Mutating a minibinder against thiopurine S-methyltransferase

The target was a bacterial thiopurine S-methyltransferase.

Target sequence: MDAAFWLARWEQQQIGFHQTEINSHLQAFWPQLGLEQGAQVFVPLCGKSRDLLWLRAQGHSVLGVEISRLAVAAFFEENGLTPEVSQLAPFERWECDGITILCGDFFALSAAMLEGCAAVFDRASLVALPAEMRSVYAAHLNALMPQGMEILLVALEYDQALMDGPPFAVHPEEVEALYGERFAVETLYMIDTIDESPRFRQKGLQHLLERVYRLSPR

Starting binder sequence: MSYLAALLRLFERIAEAFPDDDGEFEYMTLPFPFNGKTIPLPTPVPVGKEEKMREVIKAFSEEIQ

All structures and effects on binding described here were computed predictions, not measurements.

Round 1. Relative to the starting sequence, Lys37 to Arg seemed to leave predicted complex formation unaffected. On the binder's second strand, either side chain lay against target Glu132. Both are long and positively charged, so the exchange probably offered little that was new. The starting design remained the parent sequence.

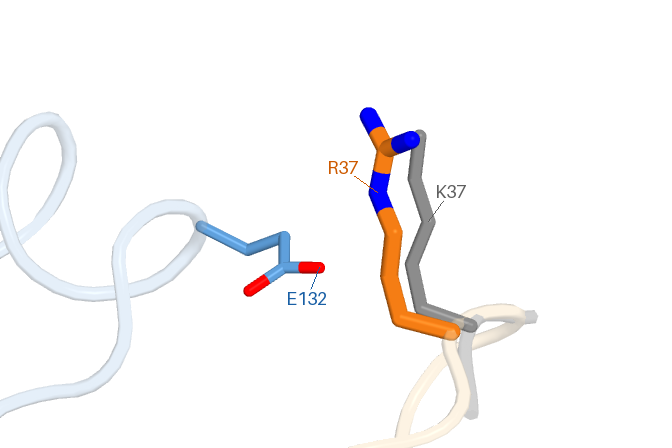
Lys37 to Arg beside target Glu132, with the old side chain gray, the new one orange and the target's residues blue. Only one of the repeated predictions is pictured each time, with dashes for its possible hydrogen bonds; the text follows the consensus of the predictions, so the two can differ.

Round 2. Asp21 to Met with Phe25 to Ile did not appreciably alter the modelled association, and neither was kept. The binder's loop aspartate had only grazed target Met1, Phe5 and Trp6, whereas methionine settled against Trp6. On the first strand, the smaller isoleucine kept target Trp6 but gave up Phe5 and Arg9, and binder Asp22 left target Met1. Gains and losses may have cancelled.

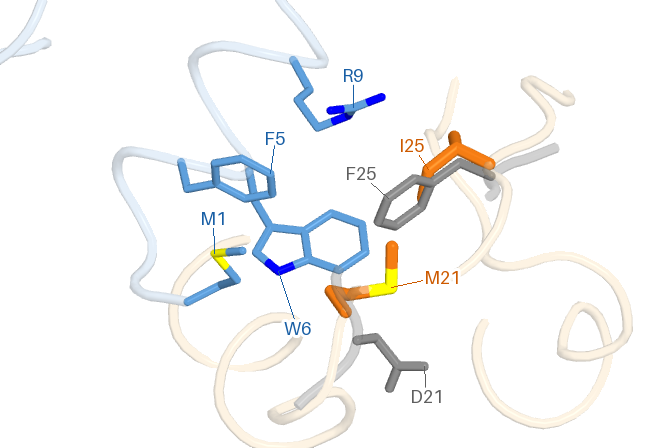
Phe25 to Ile and Asp21 to Met, with target Met1, Phe5, Trp6 and Arg9.

Round 3. The variant carrying Asp22 to Ile and Pro44 to Lys showed reduced predicted binding and was dropped. Binder Asp22 had touched target Met1 from a loop, while Pro44, on the second strand, had nestled against target Trp6, Arg9 and Trp10. The variant could not be placed reliably, so its contacts were unknown. A flexible, positive lysine would plausibly fit poorly beside an arginine, though either mutation could have been responsible.

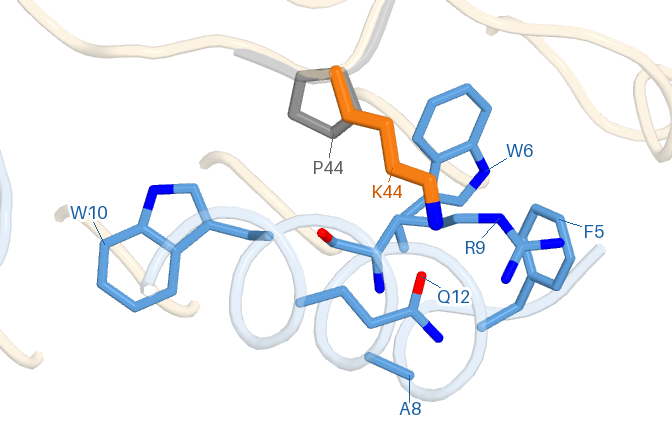
Pro44 to Lys, overlaid on the earlier pose, near target Trp6, Arg9 and Trp10.

Round 4. After Pro42 to Met, the binder was predicted to hold the target more tightly than the parent sequence did. On the second strand, proline had made a backbone hydrogen bond to target Trp10 and rested on Pro166; methionine lay against target Gln13 instead. Binder Phe18 also left target Trp6, and binder Tyr27 lost its hydrogen bond to the backbone of target Arg9. The longer side chain or freer backbone apparently outweighed those losses, and Met42 was carried forward.

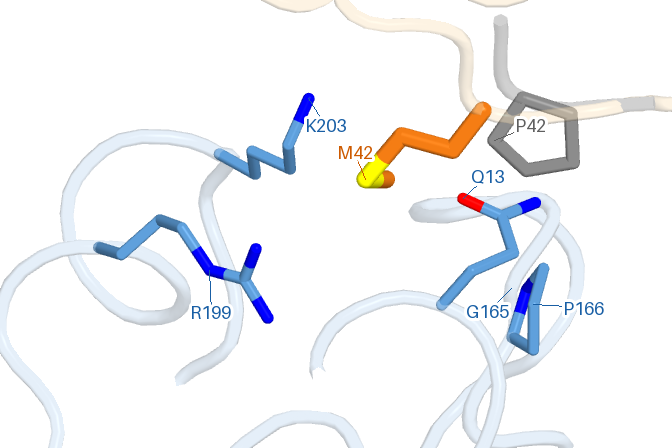
Pro42 to Met, with target Gln13, Gly165 and Pro166 among the surrounding residues.

Round 5. Against the new parent sequence, Ala5 to Ile with Ile14 to Phe likely tied on predicted binding. Both sit in the binder's first helix. Ile5 reached target Asp105, which alanine had only brushed, and Phe14 took over the contact with target Trp6. Binder Phe11 picked up target Ala3 and Leu7, and binder Phe18 returned to Trp6. The extra packing brought no evident benefit, and the pair was set aside.

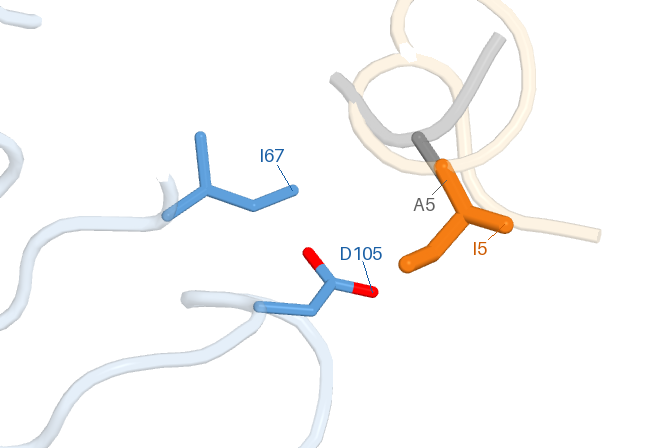
Ala5 to Ile beside target Ile67 and Asp105.

Round 6. Ile14 to Phe, now paired with Tyr27 to Asp, seemed to favor complex formation in the model, and both joined the parent sequence. On the first strand, Tyr27 had been making only glancing contact with target Arg9 and Gln12, whereas aspartate formed a salt bridge with Arg9. Phe14 again lay on target Trp6, binder Phe11 gained target Ala3 and Leu7, and binder Leu4 gained target Trp10. Since Phe14 had also been in the preceding tie, the charge pair was the likelier explanation, although Asp27 was not tested alone.

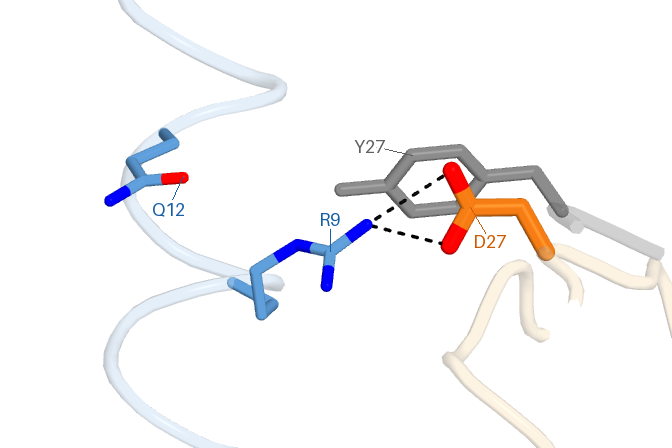
Tyr27 to Asp beside target Arg9 and Gln12.

Round 7. Leu8 to Val with Lys37 to Ile strengthened the predicted association, and both were retained. In the first helix, the shorter valine still reached target Ile67. Ile37 stayed against target Glu132 but gave up the salt bridge that lysine made in the parent sequence. The contacts did not explain the gain. Isoleucine's preference for strands may have helped, but the two mutations could not be separated.

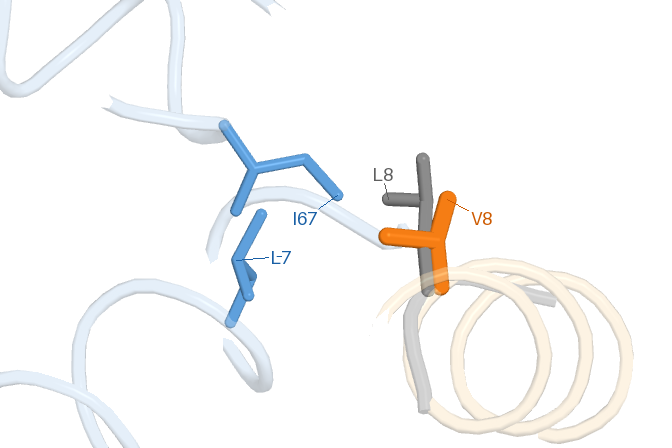
Leu8 to Val beside target Leu7 and Ile67.

Round 8. The variant with Ala5 to Lys and Ile37 to His showed essentially unchanged computed binding and was not kept. Lys5 only skimmed target Ile67 and Asp105, while histidine lay on target Glu132, as every residue tried there had. Small shifts ran both ways: binder Val8 gained target Leu7, for example, while binder Pro40 lost target Asp164. Both mutated positions appeared fairly tolerant.

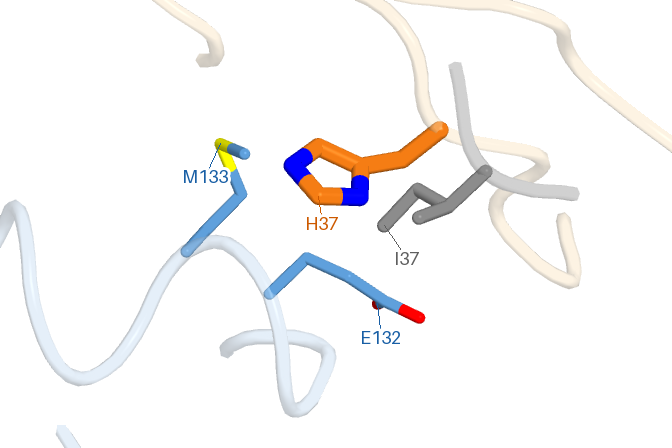
Ile37 to His beside target Glu132 and Met133.

Round 9. After Phe14 to Met and Met42 to Pro, the binder was predicted to hold on far more loosely, so the parent sequence stood. Met14 still met target Trp6. Pro42 touched target Gln13 and Pro166 but lacked the backbone hydrogen bond that Met42 by then made to Gln13. Binder Leu4 also lost target Trp10, and binder Pro40 lost target Phe168. This agreed with the preference for methionine in round 4, though removing the ring at position 14 may have added to the cost.

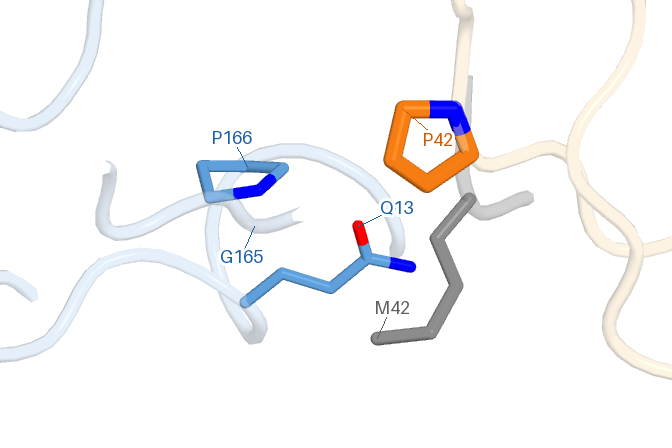
Met42 to Pro beside target Gln13, Gly165 and Pro166.

Round 10. Against the parent sequence, Leu4 to Asp with Ala5 to Thr likely lost heavily on predicted binding and was discarded. Near the start of the first helix, Leu4 had lain against target Trp10 and Phe107, while Ala5 hardly reached target Asp105. No dependable arrangement emerged for the variant. Putting a carboxylate against those aromatic rings seemed the more probable fault, given that position 5 had accepted quite different side chains.

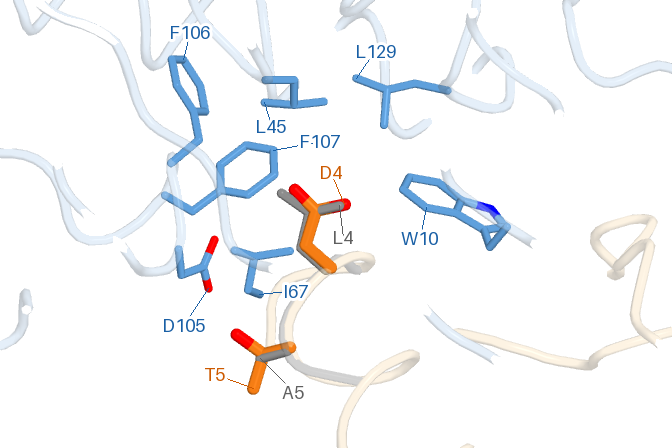
Leu4 to Asp and Ala5 to Thr, overlaid on the earlier pose, near target Trp10, Asp105 and Phe107.

Round 11. Glu12 to Asp with Thr43 to Val seemed to strongly disfavor modelled complex formation, and both were rejected. In the first helix, either acid only grazed target Ala3. On the second strand, Thr43 had brushed target Trp6 and Gln13, and valine made no consistent contact. Binder Met42 lost its backbone hydrogen bond to target Gln13 and binder Pro40 left target Asp164, although binder Asp27 gained a hydrogen bond to Gln13. The direct contacts hardly explained so large a drop; aspartate's poor fit to helices or a shifted strand might have contributed.

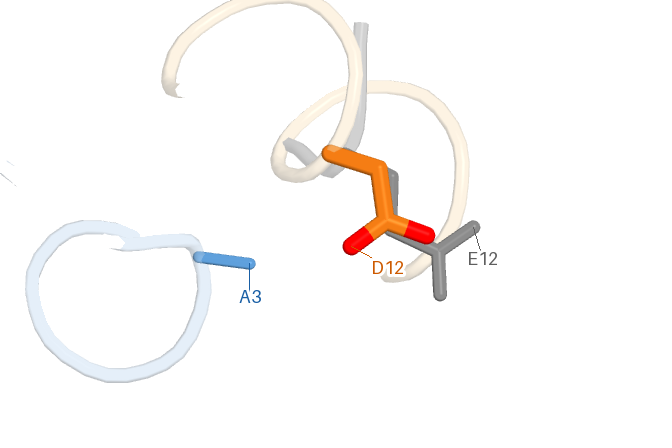
Glu12 to Asp beside target Ala3.

Round 12. Phe14 to Leu with Pro44 to Tyr greatly weakened the predicted association and was not carried forward. Leu14 stayed on target Trp6. Tyr44 kept target Phe5 and Arg9, but lost both the packing and the backbone hydrogen bond that proline had made with Trp6. Together with round 3, this suggested that compact proline suited the site, although each replacement came with a second mutation.

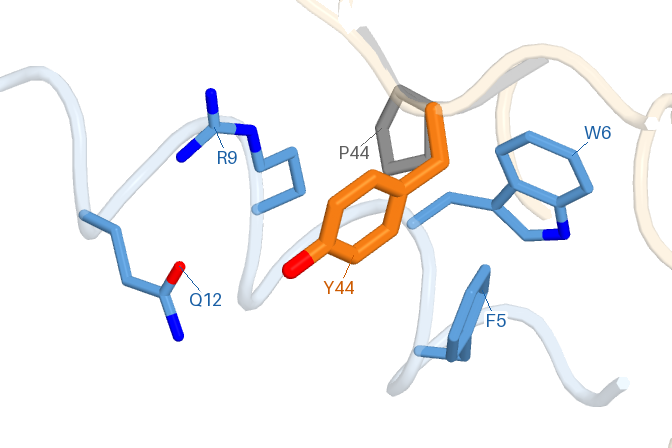
Pro44 to Tyr among target Phe5, Trp6, Arg9 and Gln12.

Round 13. The variant with Leu7 to Tyr and Phe11 to Leu, both in the binder's first helix, showed sharply reduced predicted binding and was dropped. Binder Leu7 had rested on target Trp10, whereas tyrosine merely brushed target Gln14 and Pro166. Leu11 kept target Leu7 and Trp10 but no longer reached Ala3 or Trp6. Binder Asp27 also traded its salt bridge with target Arg9 for one with Arg199. Reshaping this hydrophobic face appeared to have shifted how the binder sat.

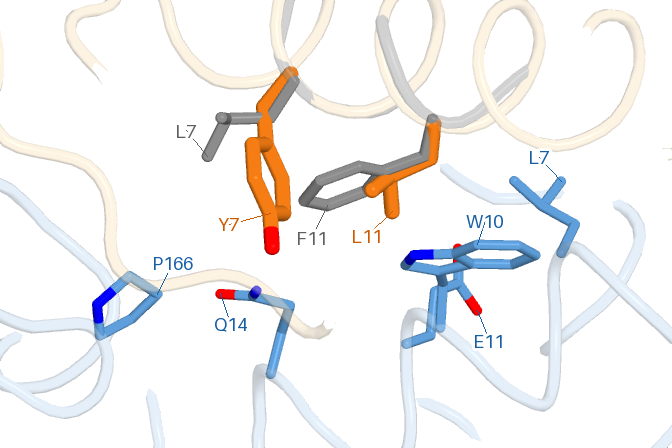
Phe11 to Leu and Leu7 to Tyr, with the old binder overlaid on the new pose, near target Leu7, Trp10, Gln14 and Pro166.

Round 14. After Asp27 to Met and Phe34 to Tyr, the binder was expected to grip much more loosely than the parent sequence, which stayed in place. Both mutations lay on the first strand. Tyr34 preserved the contact with target Met133, but uncharged Met27 could not form the salt bridge to target Arg9 and scarcely reached Gln13. This supported the reading of round 6, without excluding a cost from the new tyrosine hydroxyl.

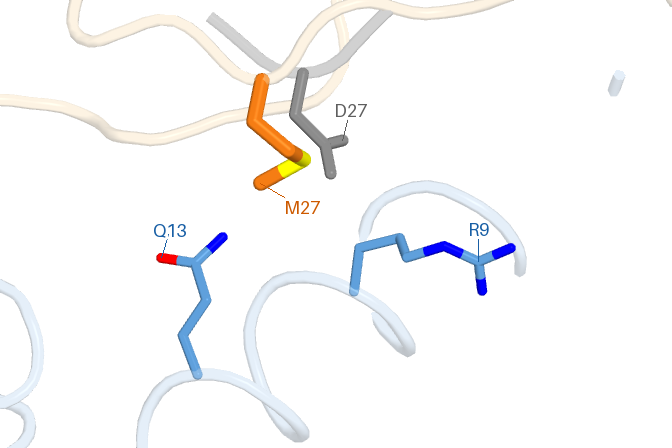
Asp27 to Met beside target Arg9 and Gln13.

Round 15. Tyr3 to Glu with Pro40 to Ile likely lost to the parent sequence by a wide margin in computed binding, and neither was kept. In the first helix, Tyr3 had covered target Leu129, Pro130 and Met133; on the second strand, Pro40 had met target Asp164 and Phe168. The variant's placement was too uncertain to read contacts from. Glutamate would be a poor partner for that nonpolar patch, and replacing the proline may also have disturbed the strand.

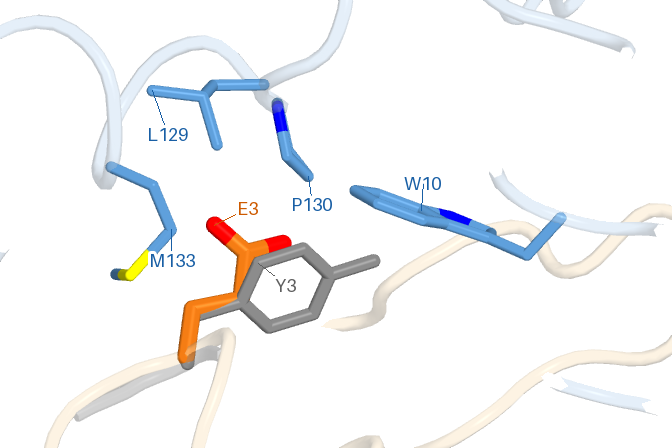
Tyr3 to Glu, overlaid on the earlier pose, near target Trp10, Leu129, Pro130 and Met133.

Round 16. Ala5 to Ile with Ile39 to Val seemed to favor predicted complex formation, and the variant became the parent sequence. Ile5 again made fuller contact with target Asp105 than alanine had. On the second strand, the smaller Val39 stayed on target Pro130, while binder Leu4 lost target Trp10. Ile5 had been part of a tie in round 5, so the gain might have reflected Val39, the intervening mutations or their combination; the contacts did not settle it.

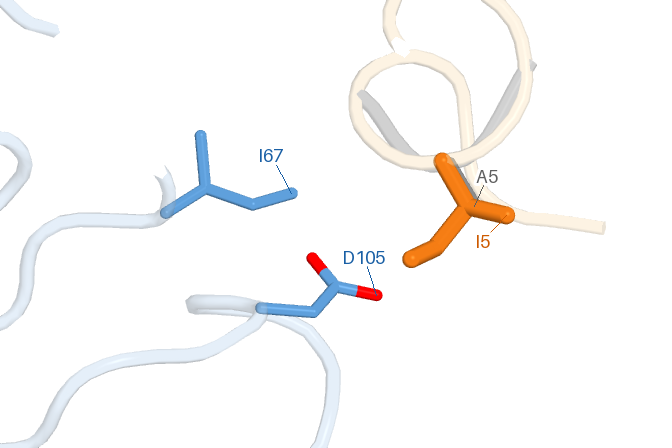
Ala5 to Ile, shown with target Ile67 and Asp105.

Round 17. Relative to that parent sequence, Leu4 to Trp greatly weakened the modelled association and was rejected. Leucine had touched target Phe107, and tryptophan added target Trp10, Leu45, Asp105 and Leu129. Farther away, however, binder Met42 and Pro44 lost their backbone hydrogen bonds to target Gln13 and Trp6, and binder Ala15 left target Ala3. The bulky indole may have acted as a wedge, gaining local contact while unseating other parts of the interface.

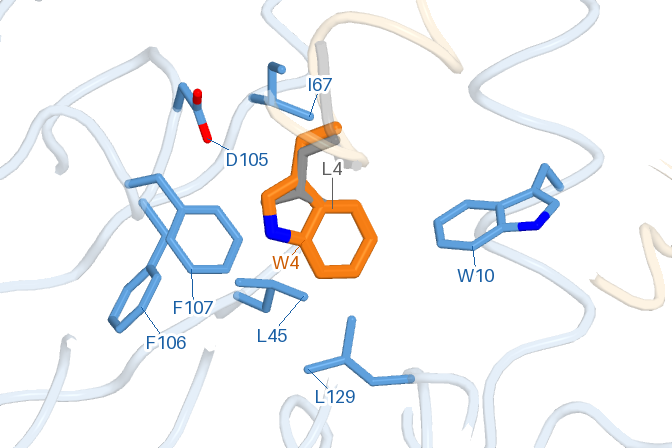
Leu4 to Trp among target Trp10, Leu45, Asp105, Phe107 and Leu129.

Round 18. The variant with Phe14 to Pro and Thr43 to Ile showed much reduced predicted binding and was discarded. Binder Phe14 had lain on target Trp6, while Thr43 only skirted target Trp6 and Gln13. The variant gave no trustworthy complex to inspect. Proline lacks the amide hydrogen needed within a helix and probably distorted this one, though Thr43 had also been replaced in the large loss of round 11.

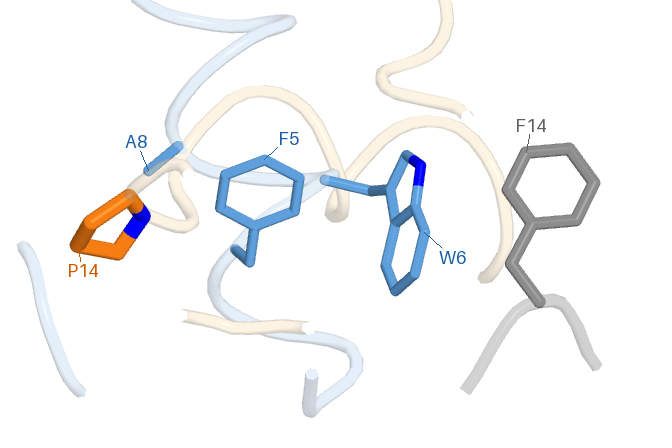
Phe14 to Pro, overlaid on the earlier pose, near target Phe5, Trp6 and Ala8.

The best design was that of round 16, predicted to bind far better than the starting sequence, with a confidently modelled interface. It carried Ala5 to Ile, Leu8 to Val, Ile14 to Phe, Tyr27 to Asp, Lys37 to Ile, Ile39 to Val and Pro42 to Met.

Final binder sequence: MSYLIALVRLFERFAEAFPDDDGEFEDMTLPFPFNGITVPLMTPVPVGKEEKMREVIKAFSEEIQ

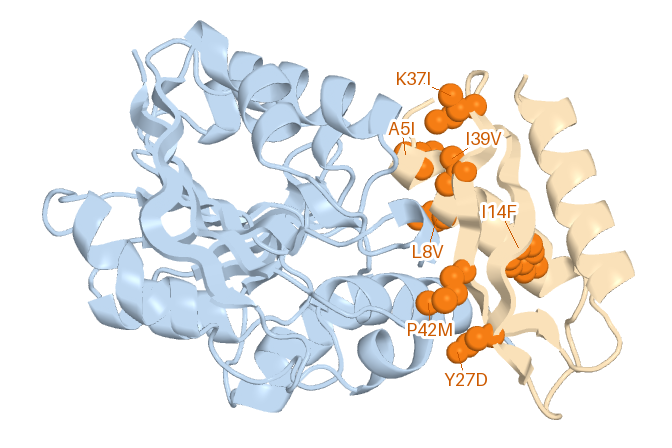
The final complex, with the target pale blue, the binder pale orange and the side chains that differ from the start as orange spheres.

The predictions favored a closely fitted hydrophobic face on the binder's first helix: aromatic Tyr3 over target Leu129, Pro130 and Met133, medium-sized Leu4 against target Phe107, and binder Leu7, Phe11 and Phe14 around target Trp6 and Trp10. On the strands, they favored an acid at position 27 facing target Arg9, methionine at 42 against target Gln13, and compact proline at 44 against target Phe5, Trp6 and Arg9. Of the retained mutations, only Met42 had its benefit isolated. Binder positions 5 and 37 allowed more variety, and valine was large enough at 8 and 39.

The clearest things to avoid, by the same predictions, were tryptophan at binder position 4 and proline at 42. Paired mutations also cautioned against acids at 3 or 4, reshaping 7 and 11, proline at 14, loss of the charge at 27, nonpolar replacements for Thr43 and large side chains at 44. Added contact alone was a poor guide to predicted binding, and the results favored keeping the helix seated and the second strand's backbone hydrogen bonds to the target intact.